# Mutating a minibinder against a Butyrivibrio 4'-phosphopantetheinyl transferase

The binder covers a surface of helices, strands and loops on a 4'-phosphopantetheinyl transferase family protein from an unclassified Butyrivibrio. This surface mixes hydrophobic patches with charged side chains, and the 65-residue binder meets it with two helices and a C-terminal tail. All structures and changes in binding described here come from computation, not experiment.

Target: MKIENTLYVMNIDILEDQVQFDLWYDKMPEFRKRKVDALKPHRSKLLSLGAGMLLDKAMKDCGFDDYEIELSENGKPRIKGRGDVFFNISHSGEMVVLGISDKEIGVDIEKVKHFKESLVNYVFMPQDQDLAKELMMSESDMDKVYTRLWTVKESIMKHCGKGISLSPKNILLRLENGKIKASSAACDCEALNLIPYEIDDYQITICSECEDFTLLKPF

Starting binder: MEEDERRSLRRELRRILREAERRFREFRRRHRGSPGYEEVLKRERRELAGLREFIRRRLRELEID

Predicted structure:
């Protein structure tokens, strides 16, 4: 069986209609229904249902009618009994994304936002901030630049699967031949691809040893 | 079973933040009045705020995904 590298993207707007919400909820496996039920904020329920819809679609595209989710030692969701299928989910604002591959994968999406100084200083080393200044010579929106770099670091941390023991400060970013590259003493990320997507006011990064991902908007 | 694992991870994340907050309070008690204290305090407060935001983001991802 062959897994096609795919990035699934969805806006939760369709789920704001209660009839649509109920129709999709009823189709979800029990573990997803329980997740949605346990969440109190309405937007959190929509995001979790959207994540379930993307996961179910991705599994059906891979030929799986039934599947169970388990957590790896580092808390990353996996398909139980399928060591040959890797996926990763992220959400921000009204968007949910899912990346799937036959190789390890990290994905992060972020609505362009202003970063507080404390978060910038926690996440970005001086080298990273020098990169941000370099990027702003051709992109004047500082929030967009920092949002992009945030998704890069998050996608790497999610790919490496070290959980909270991998500090974002251990990942250093640089520009090489017009592309962002990363290095770290804590994880082997120099050979990984950092694949950017931009949709509306959102930044997305896939971290993968694979180079090409098909973009799919199934809903 | 997955819910139990998720609760365990959330507890660990909260524990890490509480420990960092405890260490910060101990730092203040031990070093108040020392030369350079205010500059170090500013840095340590900023680091804790960053960690807090990072942990809160991780906790929300565990709830939704």
């Amino acid at each position: 069986m062959k897994i096609e590298n795919t990035l699934y993207v969805m806006n939760i707007d369709i789920l704001e209609d209660q009839v649509q919400f109920d129709l999709w909820y009823d189709k979800m496996p029990e573990f997803r229904k329980r997740k949605v039920d346990a969440l109190k904020p309405h937007r959190s329920k929509l995001l979790s249902l959207g994540a379930g819809m993307l996961l179910d679609k991705a599994m059906k595209d891979c030929g799986f009618d039934d599947y169970e989710i388990e957590l790896s030692e580092n808390g990353k969701p996996r398909i139980k009994g399928r060591g040959d299928v890797f996926f990763n989910i992220s959400h921000s604002g009204e968007m949910v994304v899912l990346g799937i591959s036959d190789k390890e994968i990290g994905v992060d999406i972020e609505k362009v936002k202003h970063f507080k100084e404390s978060l910038v200083n926690y996440v970005f080393m001086p080298q990273d901030q020098d990169l941000a200044k370099e990027l702003m010579m051709s992109e004047s929106d500082m929030d967009k630049v920092y949002t992009r770099l945030w998704t890069v670091k998050e996608s790497i941390m999610k790919h490496c699967g070290k959980g909270i023991s991998l500090s974002p400060k251990n990942i250093l970013l640089r520009l090489e031949n017009g592309k962002i590259k990363a290095s770290s003493a804590a994880c082997d990320c120099e050979a990984l691809n950092l694949i950017p997507y931009e949709i509306d006011d959102y930044q997305i990064t896939i971290c993968s040893e694979c180079e090409d991902f098909t973009l799919l908007k199934p809903f | 079973m997955e819910e139990d694992e998720r609760r365990s991870l959330r507890r660990e994340l909260r524990r890490i933040l509480r420990e960092a907050e405890r260490r910060f309070r101990e730092f203040r008690r031990r070093h108040r009045g020392s030369p350079g204290y205010e500059e170090v305090l500013k840095r340590e407060r900023r680091e804790l705020a960053g960690l807090r935001e990072f942990i809160r983001r991780r906790l929300r991802e565990l709830e939704i995904d």

Each step mutates the incumbent, the best design so far, and is compared with it. Mutations always refer to the binder.

## Step 1: R6M and E61Q

Both mutations replace residues near like charges: R6, in the first helix, lies by target K35, and E61, in the second, by target D108 and E154. The pair comes out ahead in the prediction and is carried forward.

M6 rests against target L71, Q61 makes only glancing contacts, and binder L62 and D65 gain hydrogen bonds to target K35 and H91, respectively. Relief of repulsion is a plausible cause, though neither mutation is isolated.

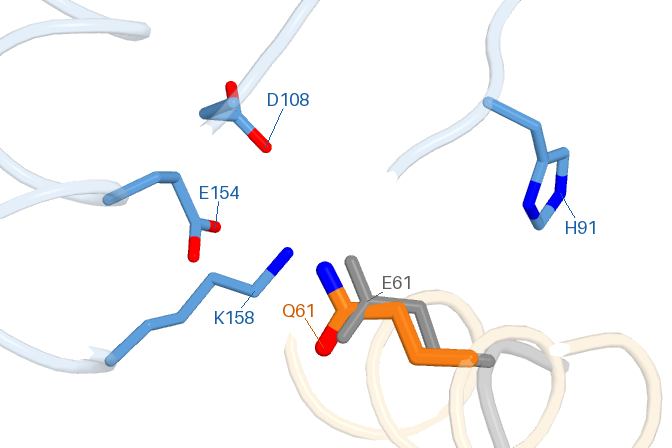
E61Q near target H91, D108, E154 and K158, with the old side chain in gray, the new one in orange and target residues in blue. Throughout, dashed lines are the polar contacts of just the one model drawn; the text counts only contacts that most of the models share.

## Step 2: L51K

L51, in the second helix, leans on target Y122. Lysine here is predicted to be neutral, and the incumbent stays. K51 keeps the contact, perhaps because its aliphatic stem can stand in for leucine.

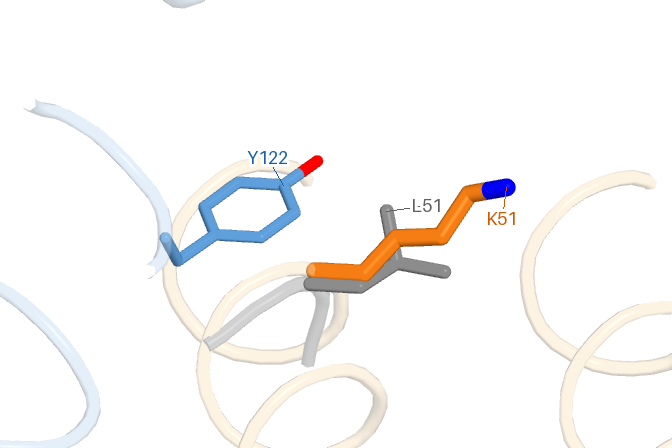
L51K beside target Y122.

## Step 3: E12Y

E12 lies in the first helix, against target I164. The score does not separate the tyrosine variant from the incumbent, so it is set aside. Y12 touches the same residue, and its ring finds no new partner.

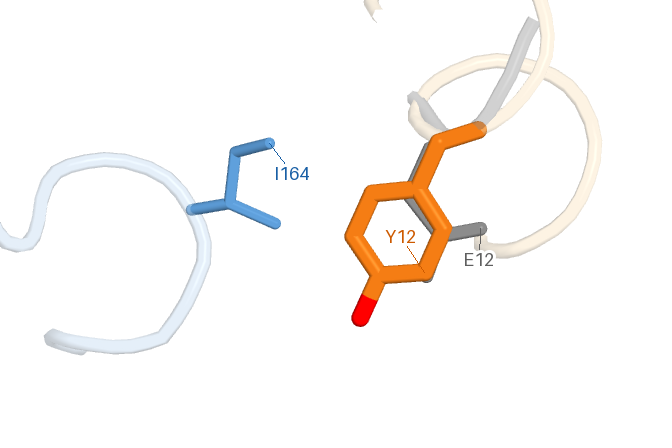
E12Y beside target I164.

## Step 4: D65Q

The terminal D65 contacts target I89 and hydrogen-bonds to H91 and, through its backbone, to R32. Glutamine comes out level in the prediction and is not kept. Q65 reaches target P77 but gives up the H91 bond, while binder L62 and I64 also lose contacts. Gains and losses may cancel.

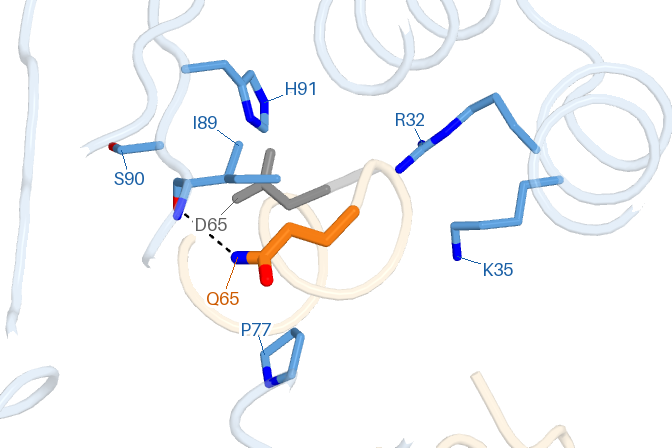
D65Q with target R32, K35, P77, I89, S90 and H91.

## Step 5: R58Q and D65N

R58, in the second helix, forms a salt bridge with target E154, and D65 sits against target R32, I89 and H91. The double mutant is superior by the score and becomes the incumbent.

Q58 holds E154 through a hydrogen bond. N65 preserves the aspartate's contacts and adds a bond to the target I89 backbone, while binder Q61 gains one to the H91 backbone. Amides can donate hydrogen bonds as well as accept them, which may suit this strand, but the credit cannot be divided.

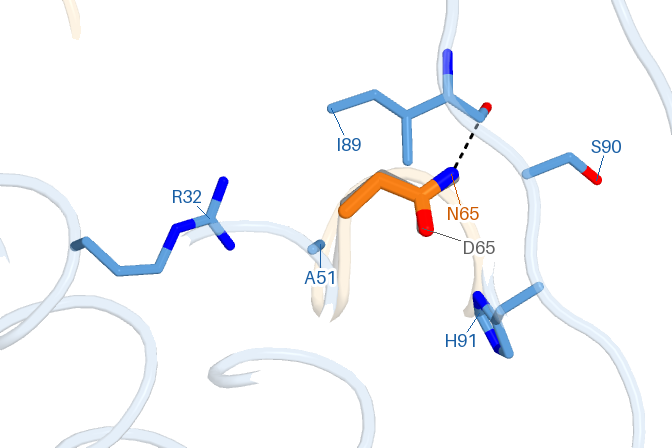
D65N with target R32, A51, I89, S90 and H91.

## Step 6: R46L

R46, in the second helix, touches target S118. Leucine is predicted to be beneficial and is retained. L46 spreads across target E117, S118 and N121, and binder E47 gains a hydrogen bond to N121. A compact nonpolar side chain probably settles against this helix more readily than a long, charged one.

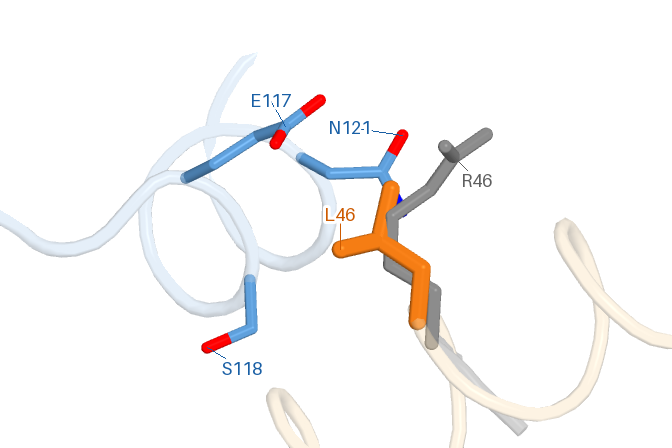
R46L against target E117, S118 and N121.

## Step 7: G50L and N65S

G50, in the second helix, grazes target S118, L119 and Y122, while N65 bonds to target R32, I89 and H91. This variant falls far behind in the prediction and is discarded.

L50 contacts Y122, but binder L46 and E47 lose their hold on target N121, suggesting that the added bulk displaces the helix. S65 also lacks the hydrogen bonds to I89 and H91. Either mutation could contribute.

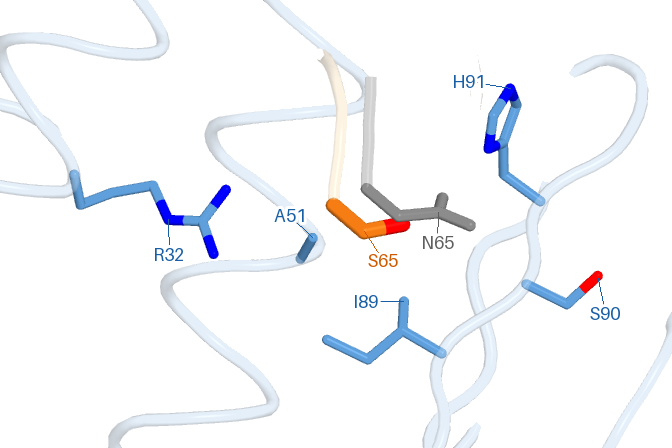
N65S with target R32, A51, I89, S90 and H91.

## Step 8: G50Q and R57F

G50 again lies close to the target helix bearing S118. R57, further along the binder's second helix, pairs with target E110 and rests on W150, near the like-charged K113. The mutant is far inferior by the score, and the incumbent stands.

The model gives no reliable placement, so new contacts cannot be read. Crowding at position 50 and a phenyl ring among acidic target residues are both possible causes.

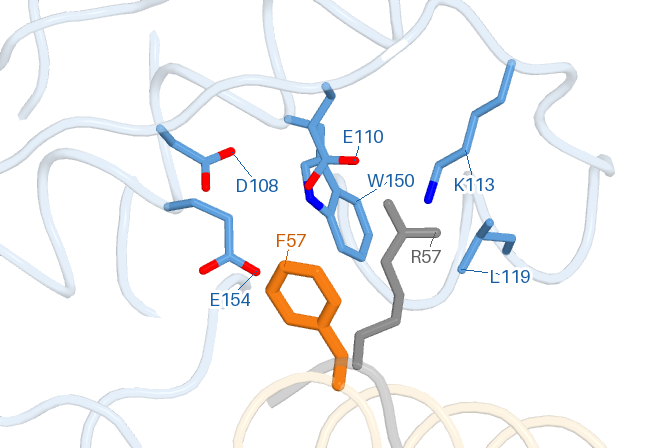
R57F with target D108, E110, K113, L119, W150 and E154.

## Step 9: E2V, L46M, E47S and E53R

E2, in the first helix, brushes target F31, I69 and L71. In the second helix, L46 covers target E117, S118 and N121; E47 engages N121, Y122 and K169; and E53 touches L119. Together the mutations are predicted to be neutral, and none is adopted here.

V2 settles on target I69, E70 and L71, and R53 bonds to S118, although it approaches the positive K116. M46 loses N121, and S47 has no persistent partner. Opposing effects may be hidden in the unchanged result.

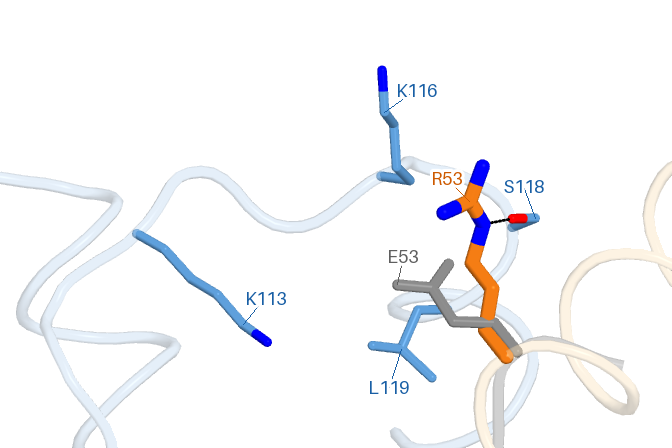
E53R near target K113, K116, S118 and L119.

## Step 10: E3T and I64A

E3, in the first helix, skims target R34. I64, ending the second, nestles among target L39, S44, L47, S48 and H91, with backbone bonds to R32 and S48. The pair comes out behind in the prediction and is dropped.

T3 only brushes target L71. A64 keeps the backbone bonds but loses L39 and S44, and binder L62 and N65 each lose a hydrogen bond. An underfilled pocket is the likelier explanation, though I64A is not tested alone.

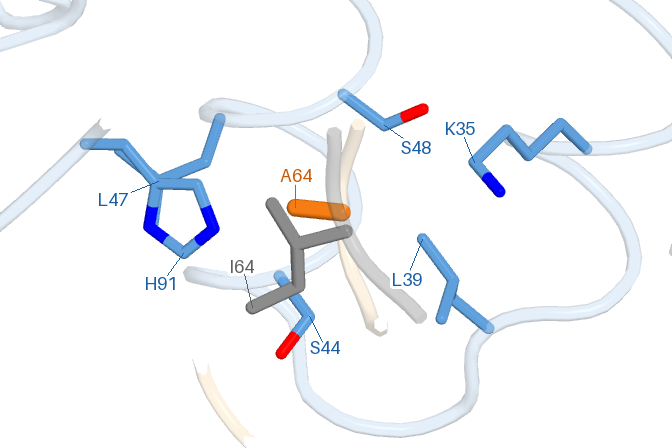
I64A among target K35, L39, S44, L47, S48 and H91.

## Step 11: Q61N and I64M

Q61 hydrogen-bonds to target H91, including its backbone, and I64 occupies the adjoining pocket. Changing both is predicted to be strongly deleterious, so neither is kept.

The shorter N61 no longer bonds to H91. M64 retains some packing, but backbone bonds from binder positions 62, 64 and 65 to target K35, R32 and S48 disappear. This end of the binder appears to depend on side-chain length and shape, beyond polarity alone.

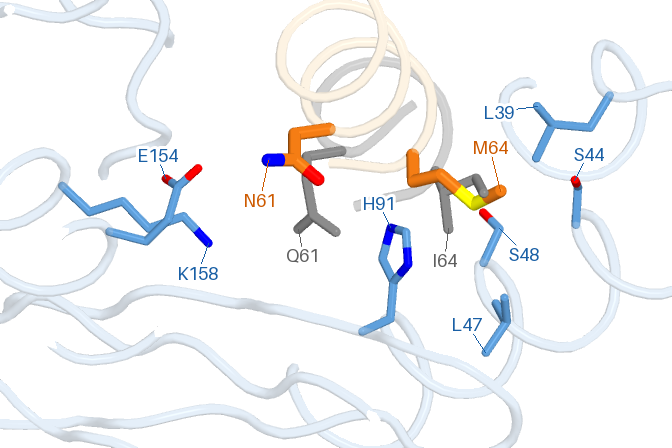
I64M and Q61N with target L39, S44, L47, S48, H91, E154 and K158.

## Step 12: D4E

D4, in the first helix, has no lasting contact with the target. The prediction is essentially unchanged with glutamate, and the incumbent remains. E4 is equally unengaged. Binder R57 gains salt bridges to target D108 and E154, but without a computed benefit.

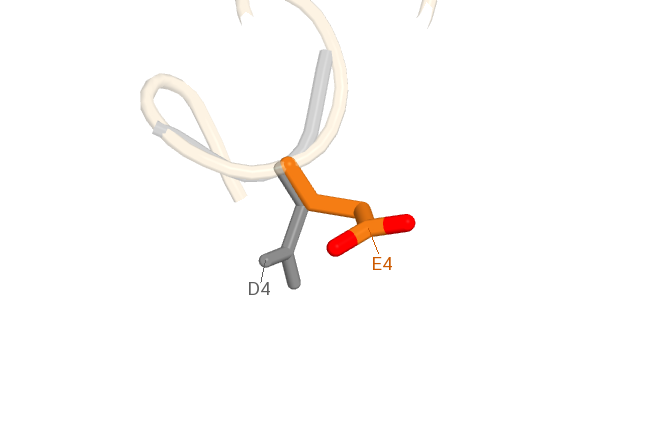
D4E, with no target residue close enough to be drawn.

## Step 13: L62I

L62, in the second helix, bonds to target K35 through its backbone. Isoleucine ties with it by the score and is not adopted. The bond persists, as expected for a contact that does not use the side chain.

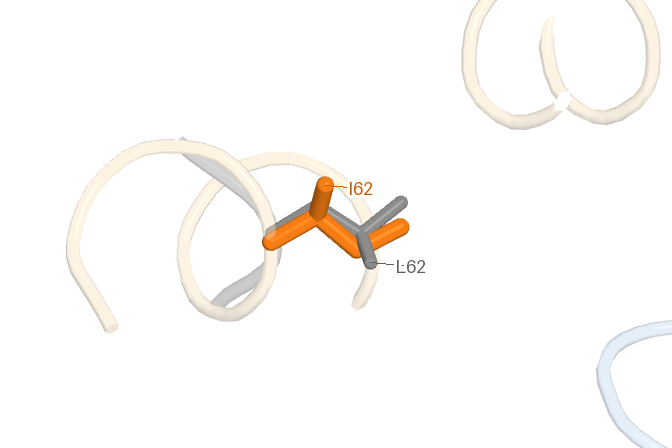
L62I, shown without target residues because none is near enough to draw.

## Step 14: F54L and Q61H

F54, in the second helix, sits among target Y122, W150, M157 and P168, and Q61 bonds to target H91. The combination is inferior by the score and is rejected.

L54 reaches only Y122, H61 loses the bonds to H91, and binder Q58 releases target E154. Reduced filling of the hydrophobic pocket and lost polar contacts could each account for the decline.

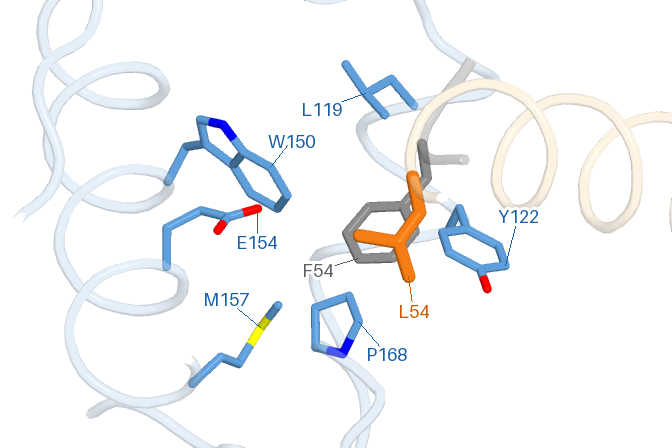
F54L with target L119, Y122, W150, E154, M157 and P168.

## Step 15: E2V, E12Q, F54W and R60D

In the first helix, E2 grazes target F31, I69 and L71, and E12 lies on I164. In the second, F54 occupies the pocket by target W150, and R60 lightly touches H91. The set is predicted to be beneficial and becomes the incumbent.

W54 keeps the phenylalanine's partners and adds target V123 and E154, while D60 hydrogen-bonds to H91. V2 remains peripheral, and Q12 stays on I164. The larger ring and the new bond are plausible contributors, but no mutation is isolated.

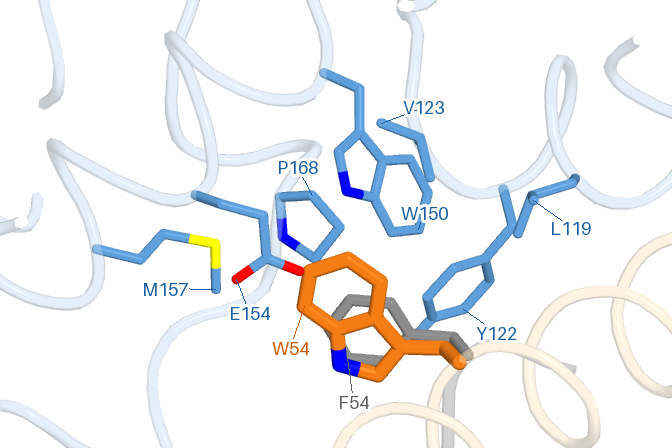
F54W with target L119, Y122, V123, W150, E154, M157 and P168.

## The resulting design

The best design overall carries E2V, R6M, E12Q, R46L, F54W, R58Q, R60D, E61Q and D65N. It comes out far ahead of the starting binder in the prediction, with a confidently modelled interface.

Final binder: MVEDEMRSLRRQLRRILREAERRFREFRRRHRGSPGYEEVLKRERLELAGLREWIRRQLDQLEIN

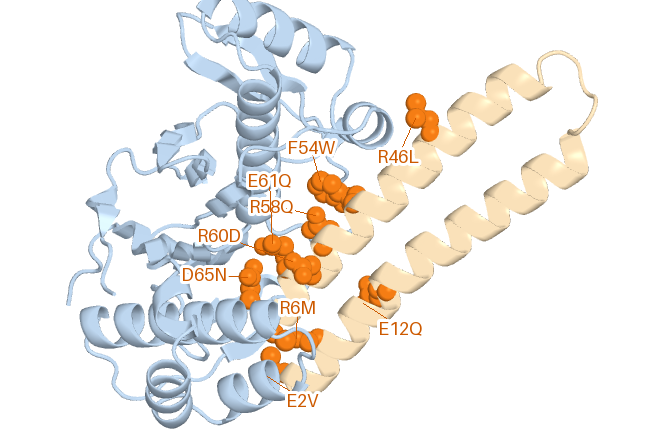
The whole final complex, with the target in pale blue, the binder in pale orange and side chains that differ from the start as orange spheres.

## What the target wants from a binder

The predictions favor a large aromatic at binder position 54, facing target Y122, W150 and M157, and isoleucine at 64, beside target L47 and S48. Leucine at 46, against target E117, S118 and N121, is the only gain isolated by a single mutation. In the first helix, M6, L9, L13 and I16 supply nonpolar contacts along target L71, G75 and I164.

Around these anchors, the models favor binder D60, Q61 and N65 bonding to target H91, Q58 bonding to E154, and R57 pairing with the acidic D108, E110 and E154. Binder positions 4, 12, 51 and 62 tolerate the substitutions tried.

The predictions argue against enlarging binder G50, shrinking F54, replacing R57 with an aromatic, shortening N65 to serine, or exchanging Q61 or I64 for the alternatives tried. Each of these cautions rests on paired mutations, so its individual weight remains uncertain.